# Redesigning a Minibinder Against a DUF234 Domain-Containing Protein

The target is a DUF234 domain-containing protein from an unclassified *Syntrophus*; the binder is an 82-residue minibinder.

Target sequence: MWIAETFDQFVAAAYEEVCREKCFSLMKEGRMAFTAIGRWWDRNEEADIVALDEEGGTAWFGECKWSRNKVGIDVYEDLVRKAGLVTWRAGVRRDRFILFSRSGFTEAMTARALQDGVLLK

Starting binder sequence: RKMTREELIKELLKLAEEYDELEKKLKEKYGGKEYFVLYSPTDGEDPPSKFDPDFDEDFNYMANRLRSLLKRGIEVRRKLAQ

The two are predicted to dock like this:
């Protein structure tokens, strides 16, 4: 139903804002560095979190999953694909990744995150 | 003073509708190309307009309003959980 769908989308968007607030906490802890944070959009593509470190030349990309399902490798790989579409300092920046999950992460994703240096929250 | 559960639910639904309408307007006006909605971590929570010279004052206003609606929604949901 239109009203139910609108409400669910708002709840998911609010969760994204909570996740961005957690990124500020990570910056205070020295785990992330950025000079700007928000979201990215390119026509039919969206990334929930983009955090740009203009001084260090790093872009962080994140997804915020408000779902009963555990976050798996498919979500991460889709985010990596989207990061390749982002034009800010393309080809010369370093890309870092963070995933937020309501319900946790699959074992495969946890192993992949350790391998790739992905932050899981 | 203290809002009832019913009043909080009504406010949350109103916020959701306002957010949806404003996000649609923003996407309709600016969604034909890549855009960022960015905020500074050091000052207030206004978007830093310096990242894209093609964006204007209306964009910054809408982006700030979208975030304000989300923050109020978070507050309302927290009260509902009490």
């Amino acid at each position: 139903m239109w009203i139910a769908e609108t409400f669910d989308q708002f709840v998911a968007a609010a969760y994204e804002e909570v996740c961005r607030e957690k990124c500020f906490s990570l910056m205070k802890e020295g785990r992330m560095a950025f000079t700007a944070i928000g979201r990215w959009w390119d026509r039919n593509e969206e990334a929930d979190i983009v955090a740009l470190d203009e001084e260090g030349g790093t872009a962080w990309f994140g997804e915020c999953k408000w779902s009963r399902n555990k976050v798996g490798i498919d979500v991460y790989e889709d985010l990596v694909r989207k990061a390749g579409l982002v034009t800010w300092r393309a080809g010369v920046r370093r890309d870092r990744f963070i995933l937020f999950s309501r319900s946790g992460f699959t074992e495969a994703m946890t192993a992949r995150a350790l391998q790739d240096g992905v932050l899981l929250k | 003073r203290k809002m009832t559960r019913e009043e909080l639910i009504k406010e949350l639904l109103k916020l959701a509708e306002e957010y949806d309408e404003l996000e649609k307007k923003l996407k309709e006006k600016y969604g034909g190309k890549e855009y960022f909605v960015l905020y500074s971590p050091t000052d207030g929570e206004d978007p830093p307009s310096k990242f894209d010279p093609d964006f204007d004052e209306d964009f910054n206003y809408m982006a700030n309003r979208l975030r304000s609606l989300l923050k109020r929604g978070i507050e309302v949901r927290r009260k509902l959980a009490q």

## The site

Every structure and outcome below was computed, by predicting the complex and judging its interface; nothing was measured.

The target offered two main surfaces. One was a helix whose exposed face carried Phe7, Phe10, Val11, Ala13 and Ala14, with Glu17 further along. The other was a strand running from Thr35 to Trp41, flanked by Asp42, Glu46, Val50 and the loop residues Val86, Thr87 and Trp88.

The binder met the target helix with its own two helices. Leu12, Leu13, Leu15, Ala16 and Tyr19 came from the first, and Arg67, Leu70, Ile74 and Arg77 from the second. Its strand, residues 35 to 39, paired backbone to backbone with the target strand. Binder Glu23 and Lys27 formed salt bridges with target Arg39 and Glu46. Each variant below changed the working design, the best version so far.

## L38T/R67K

Introduced into this binder, L38T/R67K was predicted to be a setback for binding, and a large one. Leu38, in the binder strand, had packed against target Ala36 and Ile37; Thr38 scarcely reached them. Arg67, in the second helix, had formed a salt bridge with target Glu17, and Lys67 made no lasting contact despite keeping the positive charge. Binder Pro41 also lost its packing on Met27, Phe34 and Thr35. The smaller, more polar threonine probably suited the greasy patch poorly, but the two changes cannot be separated. The starting sequence remained the working design.

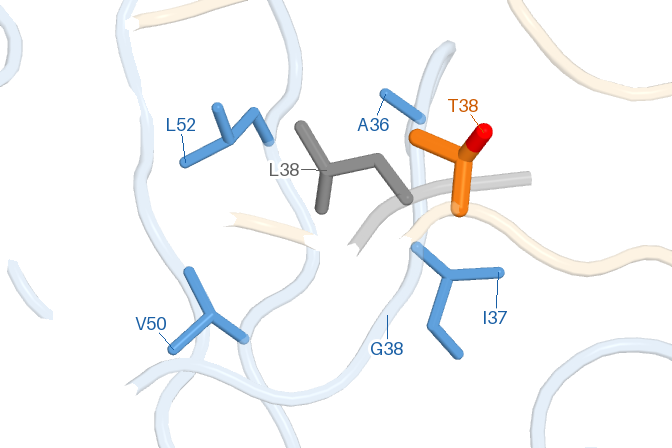
Close-up of L38T, with the old side chain in gray, the new one in orange and target residues Ala36, Ile37, Gly38, Val50 and Leu52 in blue. The close-ups each come from a single predicted structure, whose polar contacts are dashed; the text follows the consensus of the predictions, so the two can differ.

## E34D/Y35F

The reading for E34D/Y35F was probably a loss in affinity, according to the prediction. Glu34, in the loop before the binder strand, had hydrogen-bonded to target Trp40 and Thr87 and packed on both, as well as on Asp42. Asp34 held on to Thr87 only. Tyr35 had paired through its backbone with target Trp41 and packed on its ring; Phe35 turned instead to Trp40, Leu52 and Val86, and the backbone pairing was gone. Aspartate's shorter side chain may explain its reduced reach, though the share of each change is unknown. The working design stayed as it was.

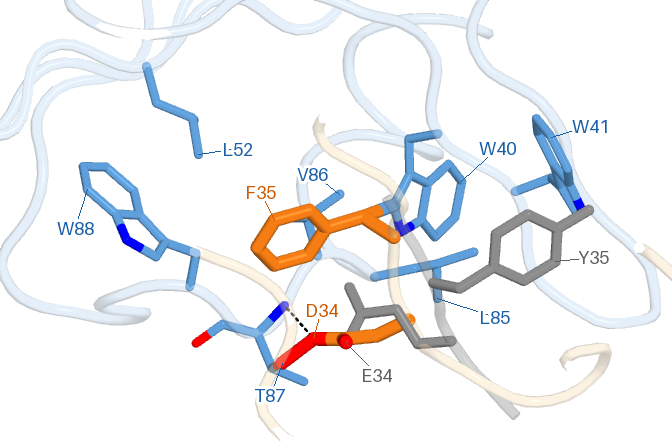
Close-up of E34D and Y35F, with target residues Trp40, Trp41, Leu52, Leu85, Val86, Thr87 and Trp88.

## A16I/E34V

Predicted binding affinity following A16I/E34V turned out much lower. Ala16, in the first helix, had sat against target Thr6, Phe7 and Phe10, while Glu34 had made the polar contacts with Trp40 and Thr87. The variant gave no reliable placement on the target, so its new contacts cannot be read. Isoleucine may have been too bulky where alanine had fitted closely, and valine cannot form glutamate's side-chain hydrogen bonds; either could have contributed. Neither change was kept.

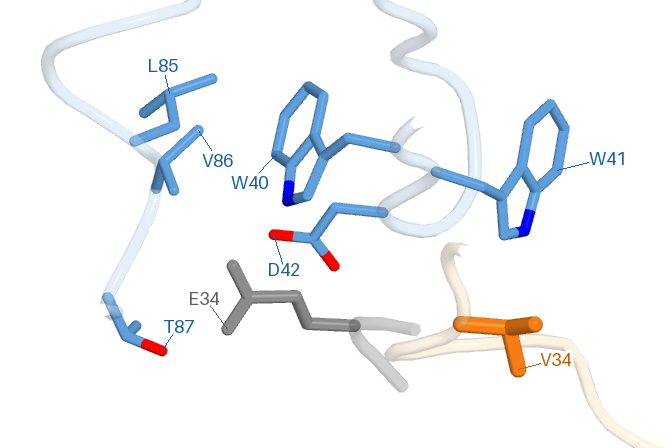
Close-up of E34V, with the variant laid onto the earlier design's pose and target residues Trp40, Trp41, Asp42, Leu85, Val86 and Thr87.

## F36Q

Relative to the working design, F36Q was predicted to weaken the association with the target severely. Phe36, in the binder strand, had packed on target Trp40, Val50 and Val86, a wholly nonpolar set of neighbors. With Gln36 the predicted complex was not dependable enough to show what replaced them. The likely reason is that a polar amide was a poor substitute for an aromatic ring in this pocket. Phe36 was retained.

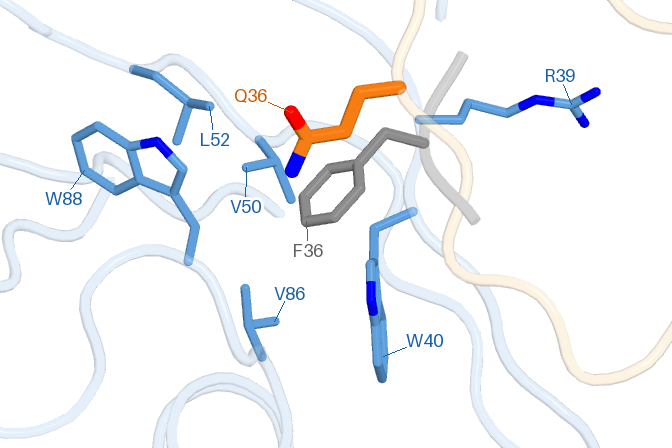
Close-up of F36Q, with target residues Arg39, Trp40, Val50, Leu52, Val86 and Trp88.

## K27P

With K27P, predicted binding came out weaker than for the working design. Lys27, near the end of the first helix, had packed on target Trp41 and formed a salt bridge with Glu46. Pro27 did neither. Binder Phe51 picked up contacts with Leu52 and Trp88, evidently without making good the loss. Proline has no charge to offer Glu46, which probably accounts for at least part of the result. Lys27 was retained.

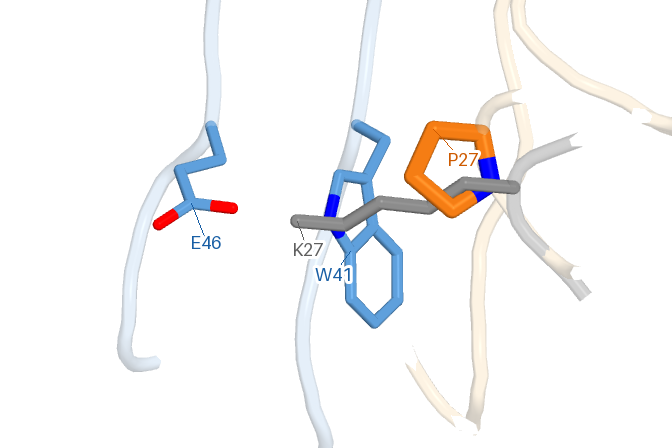
Close-up of K27P, with target residues Trp41 and Glu46.

## F36E/L69N

Introduced into this binder, F36E/L69N was predicted to be a large setback for binding. Phe36 had filled the nonpolar pocket of Trp40, Val50 and Val86; Leu69, in the second helix, had only grazed target Phe10. Again no trustworthy arrangement emerged from which to read contacts. A negative charge would be expected to fare badly among those nonpolar side chains, although L69N may have added to the damage. The working design was unchanged.

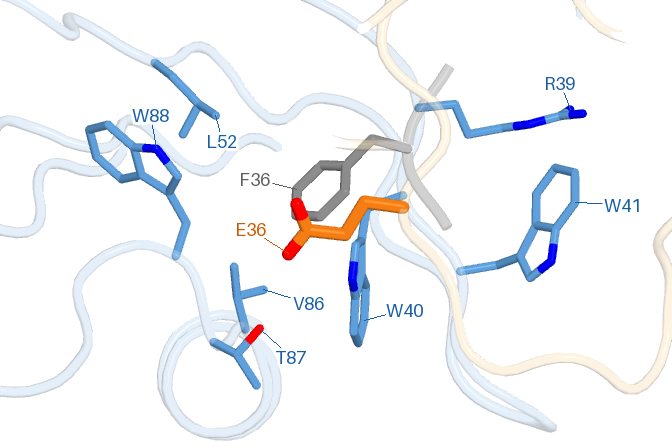
Close-up of F36E, with target residues Arg39, Trp40, Trp41, Leu52, Val86, Thr87 and Trp88.

## V37I

The reading for V37I was probably a gain in affinity, again by prediction. Val37, in the middle of the binder strand, had paired with target Arg39 through the backbone alone. Ile37 kept that pairing and added side-chain packing on Arg39, while binder Arg67 lost its packing on Glu17. Isoleucine's slightly larger side chain plausibly supplied the extra contact without disturbing the strand. V37I was carried forward, so the working design now had Ile37.

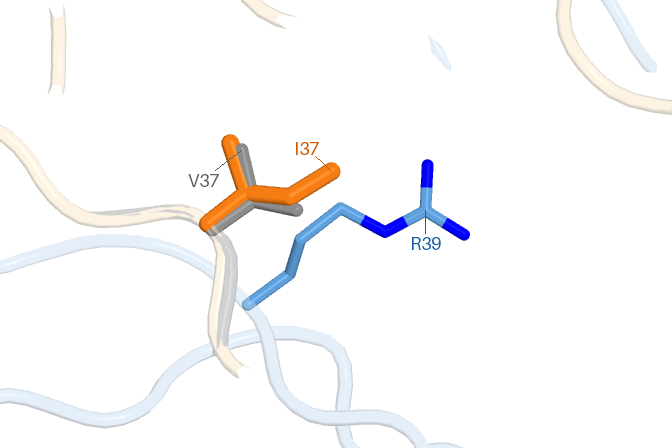
Close-up of V37I, with target residue Arg39.

## E34P

Predicted binding affinity following E34P turned out essentially unchanged. Glu34 had hydrogen-bonded to Trp40 and Thr87 and packed on Trp40, Asp42 and Thr87; Pro34 kept only the packing on Asp42. So many lost contacts might have suggested a penalty, and the contacts do not explain why none appeared. Perhaps the glutamate's hydrogen bonds contributed less than their number implied. With no gain, Glu34 stayed.

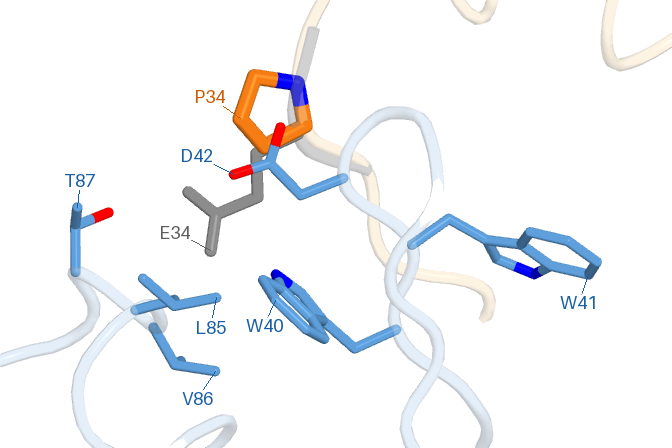
Close-up of E34P, with target residues Trp40, Trp41, Asp42, Leu85, Val86 and Thr87.

## E23S

Relative to the working design, E23S was predicted to weaken the association with the target. Glu23, in the first helix, had formed a salt bridge with target Arg39, and Ser23 made no steady contact. Elsewhere, binder Arg77 gained packing on Val11 and Leu38 lost a contact with Gly38. The simplest inference is that uncharged serine left Arg39 without its acidic partner. Glu23 was retained.

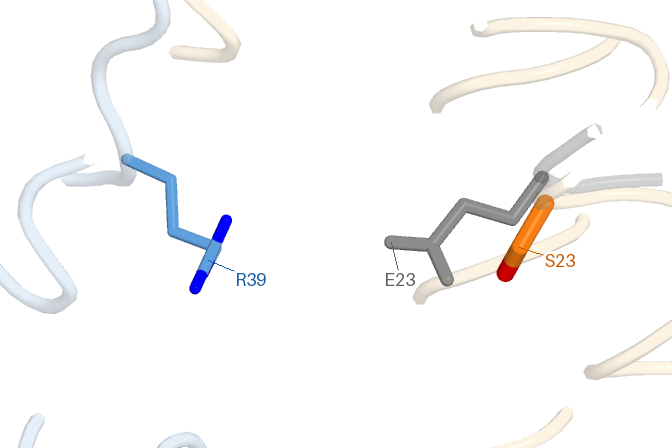
Close-up of E23S, with target residue Arg39.

## K33I

With K33I, predicted binding came out weaker than for the working design. Lys33, in the loop before the strand, had only skimmed target Trp41, Asp42 and Arg43, and Ile33 did the same. The differences lay farther off: binder Leu12 and Leu13 lost packing on Phe7, and Leu15 lost Phe10, while Ile9 gained Phe10. Nothing at position 33 itself explains the result. Lys33 stayed.

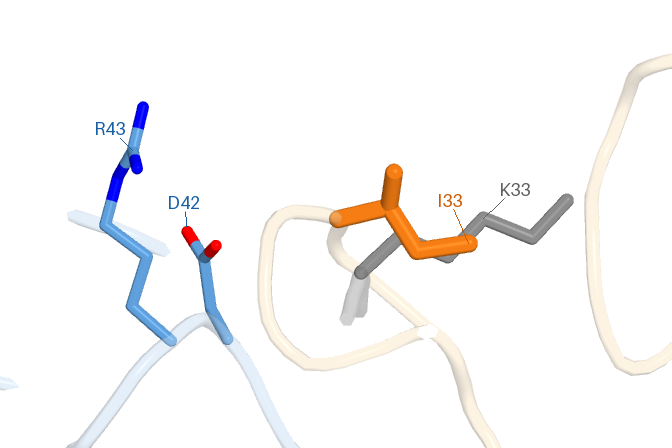
Close-up of K33I, with target residues Asp42 and Arg43.

## Y35Q/I74M

Introduced into this binder, Y35Q/I74M was predicted to be a setback for binding. Yet Gln35 kept both the backbone pairing with target Trp41 and packing on it, and Met74, in the second helix, still touched Glu17 and Val18 as Ile74 had. The listed contacts therefore do not account for the loss. One possibility is that glutamine, lacking an aromatic ring, packed less favorably on the tryptophan. The working design kept Tyr35 and Ile74.

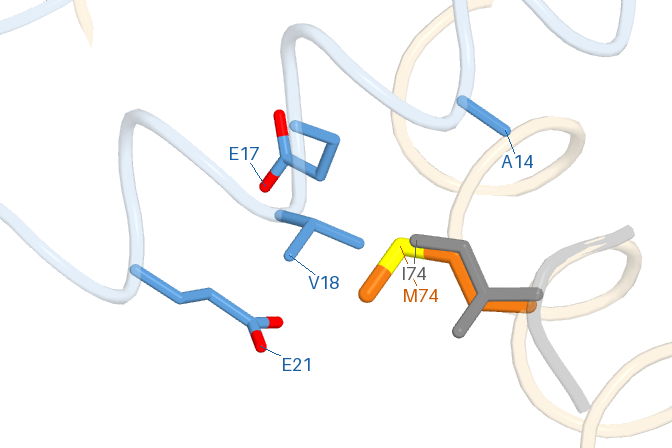
Close-up of I74M, with target residues Ala14, Glu17, Val18 and Glu21.

## E34Y/I37Q

The reading for E34Y/I37Q was probably a loss in affinity, and the predicted drop was large. Glu34 had bonded with Trp40 and Thr87, and Ile37 had packed on Arg39 while pairing with its backbone. The variant could not be placed with confidence, so neither new side chain's contacts are known. Tyrosine's bulk and glutamine's polarity are both plausible causes, and nothing here separates them. Both changes were dropped.

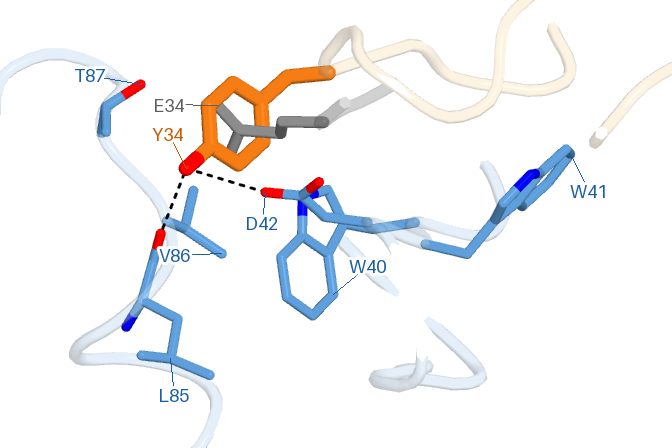
Close-up of E34Y, with target residues Trp40, Trp41, Asp42, Leu85, Val86 and Thr87.

## F51H

Predicted binding affinity following F51H turned out about the same. Phe51, in a binder loop, had packed on target Ala36, Leu52 and Glu54; His51 packed on Trp88 instead. Both side chains are aromatic, and one set of contacts may roughly have offset the other. The working design kept Phe51.

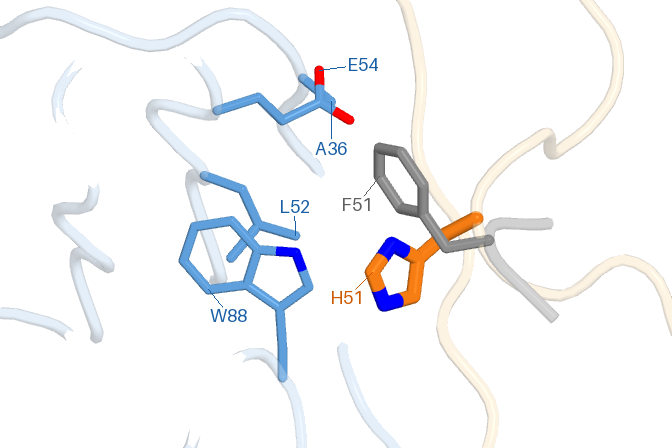
Close-up of F51H, with target residues Ala36, Leu52, Glu54 and Trp88.

## F36Q beside Ile37

Relative to the working design, which now carried Ile37, F36Q was predicted to weaken the association with the target severely. This time the contacts could be read. Phe36 had touched Trp40, Val50 and Val86, whereas Gln36 kept only Trp40. Binder Ala16 also lost Phe7. The result fits the earlier inference that this pocket favors a nonpolar ring over a polar chain. Phe36 stayed.

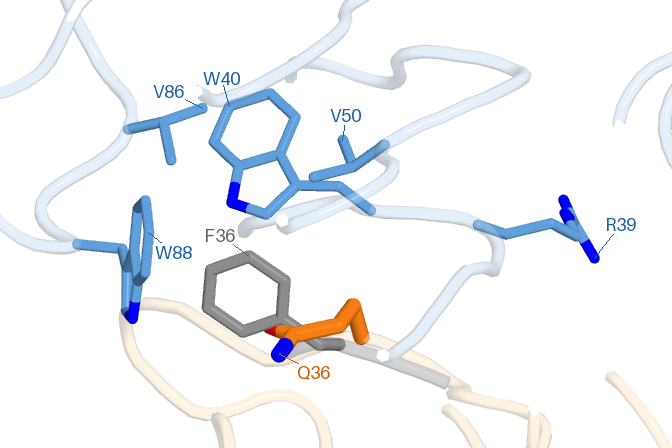
Close-up of F36Q in the design carrying Ile37, with target residues Arg39, Trp40, Val50, Val86 and Trp88.

## L70I

With L70I, predicted binding came out weaker than for the working design. Leu70, in the second helix, had packed on target Phe10, Ala13, Ala14 and Glu17, and Ile70 touched the same four. The contacts do not explain the loss; leucine and isoleucine differ in shape, not in size or polarity, so a subtly poorer fit is possible. Leu70 was retained.

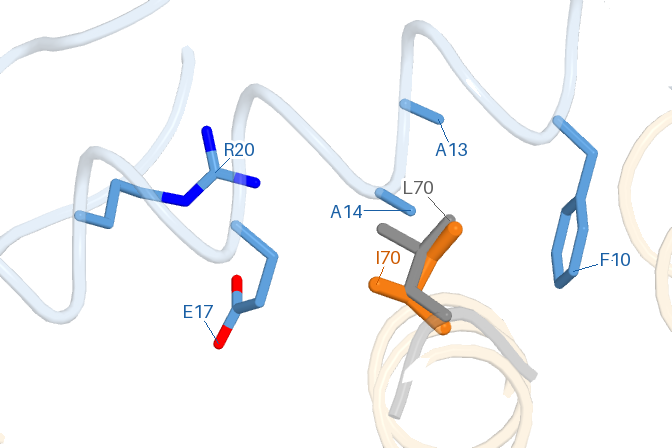
Close-up of L70I, with target residues Phe10, Ala13, Ala14, Glu17 and Arg20.

## D20S/R77F

Introduced into this binder, D20S/R77F was predicted to be an improvement for binding. Asp20, in the first helix, had packed on target Thr6, which Ser20 hardly met. Arg77, in the second helix, had made only slight contact with Val11 and Trp66, whereas Phe77 packed on Phe7, Phe10, Val11 and Ala14. A nonpolar ring probably suited that greasy surface better than a charged chain, though the changes were not tested apart. Both were carried forward.

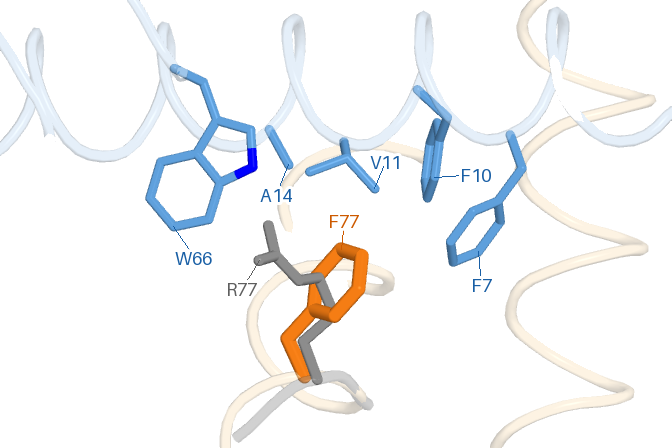
Close-up of R77F, with target residues Phe7, Phe10, Val11, Ala14 and Trp66.

## P48I

The reading for P48I was probably no real difference in affinity, as predicted. Pro48, in a binder loop, had no steady target contact, and neither did Ile48. Binder Phe51 exchanged Ala36 for Trp88. A side chain that does not meet the target would be expected to matter little. Pro48 stayed.

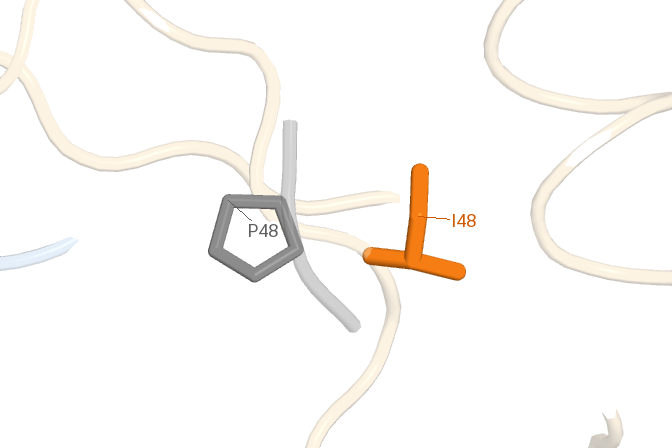
Close-up of P48I, where no target residue lies close enough to be drawn.

## The final design

The best design overall was the starting sequence with V37I, D20S and R77F, and its predicted binding was far stronger than the start's.

Final binder sequence: RKMTREELIKELLKLAEEYSELEKKLKEKYGGKEYFILYSPTDGEDPPSKFDPDFDEDFNYMANRLRSLLKRGIEVFRKLAQ

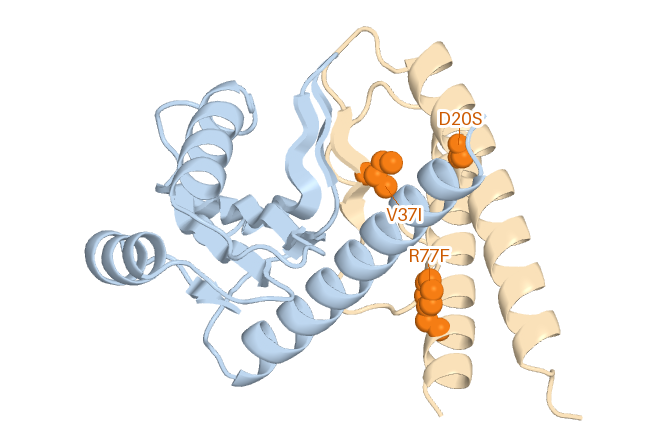
The whole final complex, with the target in pale blue, the binder in pale orange and the side chains that differ from the start as orange spheres.

## What this target wants from a binder

The predictions favor a nonpolar surface against the target helix. Leu70 did better than isoleucine, and phenylalanine at 77 came with a gain, though D20S accompanied it. Ala16 may need to stay small, but its only replacement was tested alongside another change.

Along the target strand, the clearest demand was for Phe36: glutamine failed there twice on its own, and glutamate failed in company. Position 37 favored isoleucine over valine. Leu38 and Tyr35 also appear worth keeping, with less certainty, because their replacements were always paired with other changes.

Charge mattered where a partner was waiting. The predictions favor an acid at 23 to face Arg39 and a lysine at 27 to face Glu46. Arg67, opposite Glu17, probably belongs with them, although R67K was never isolated. Position 34 is ambiguous: aspartate, valine and tyrosine all appeared in weaker pairs, yet proline alone cost nothing.

Positions 48 and 51 tolerated the single changes tried. Lys33 was less forgiving than its sparse contacts suggested. Above all, the predictions advise against putting polar or charged side chains into the pocket formed by Trp40, Val50 and Val86.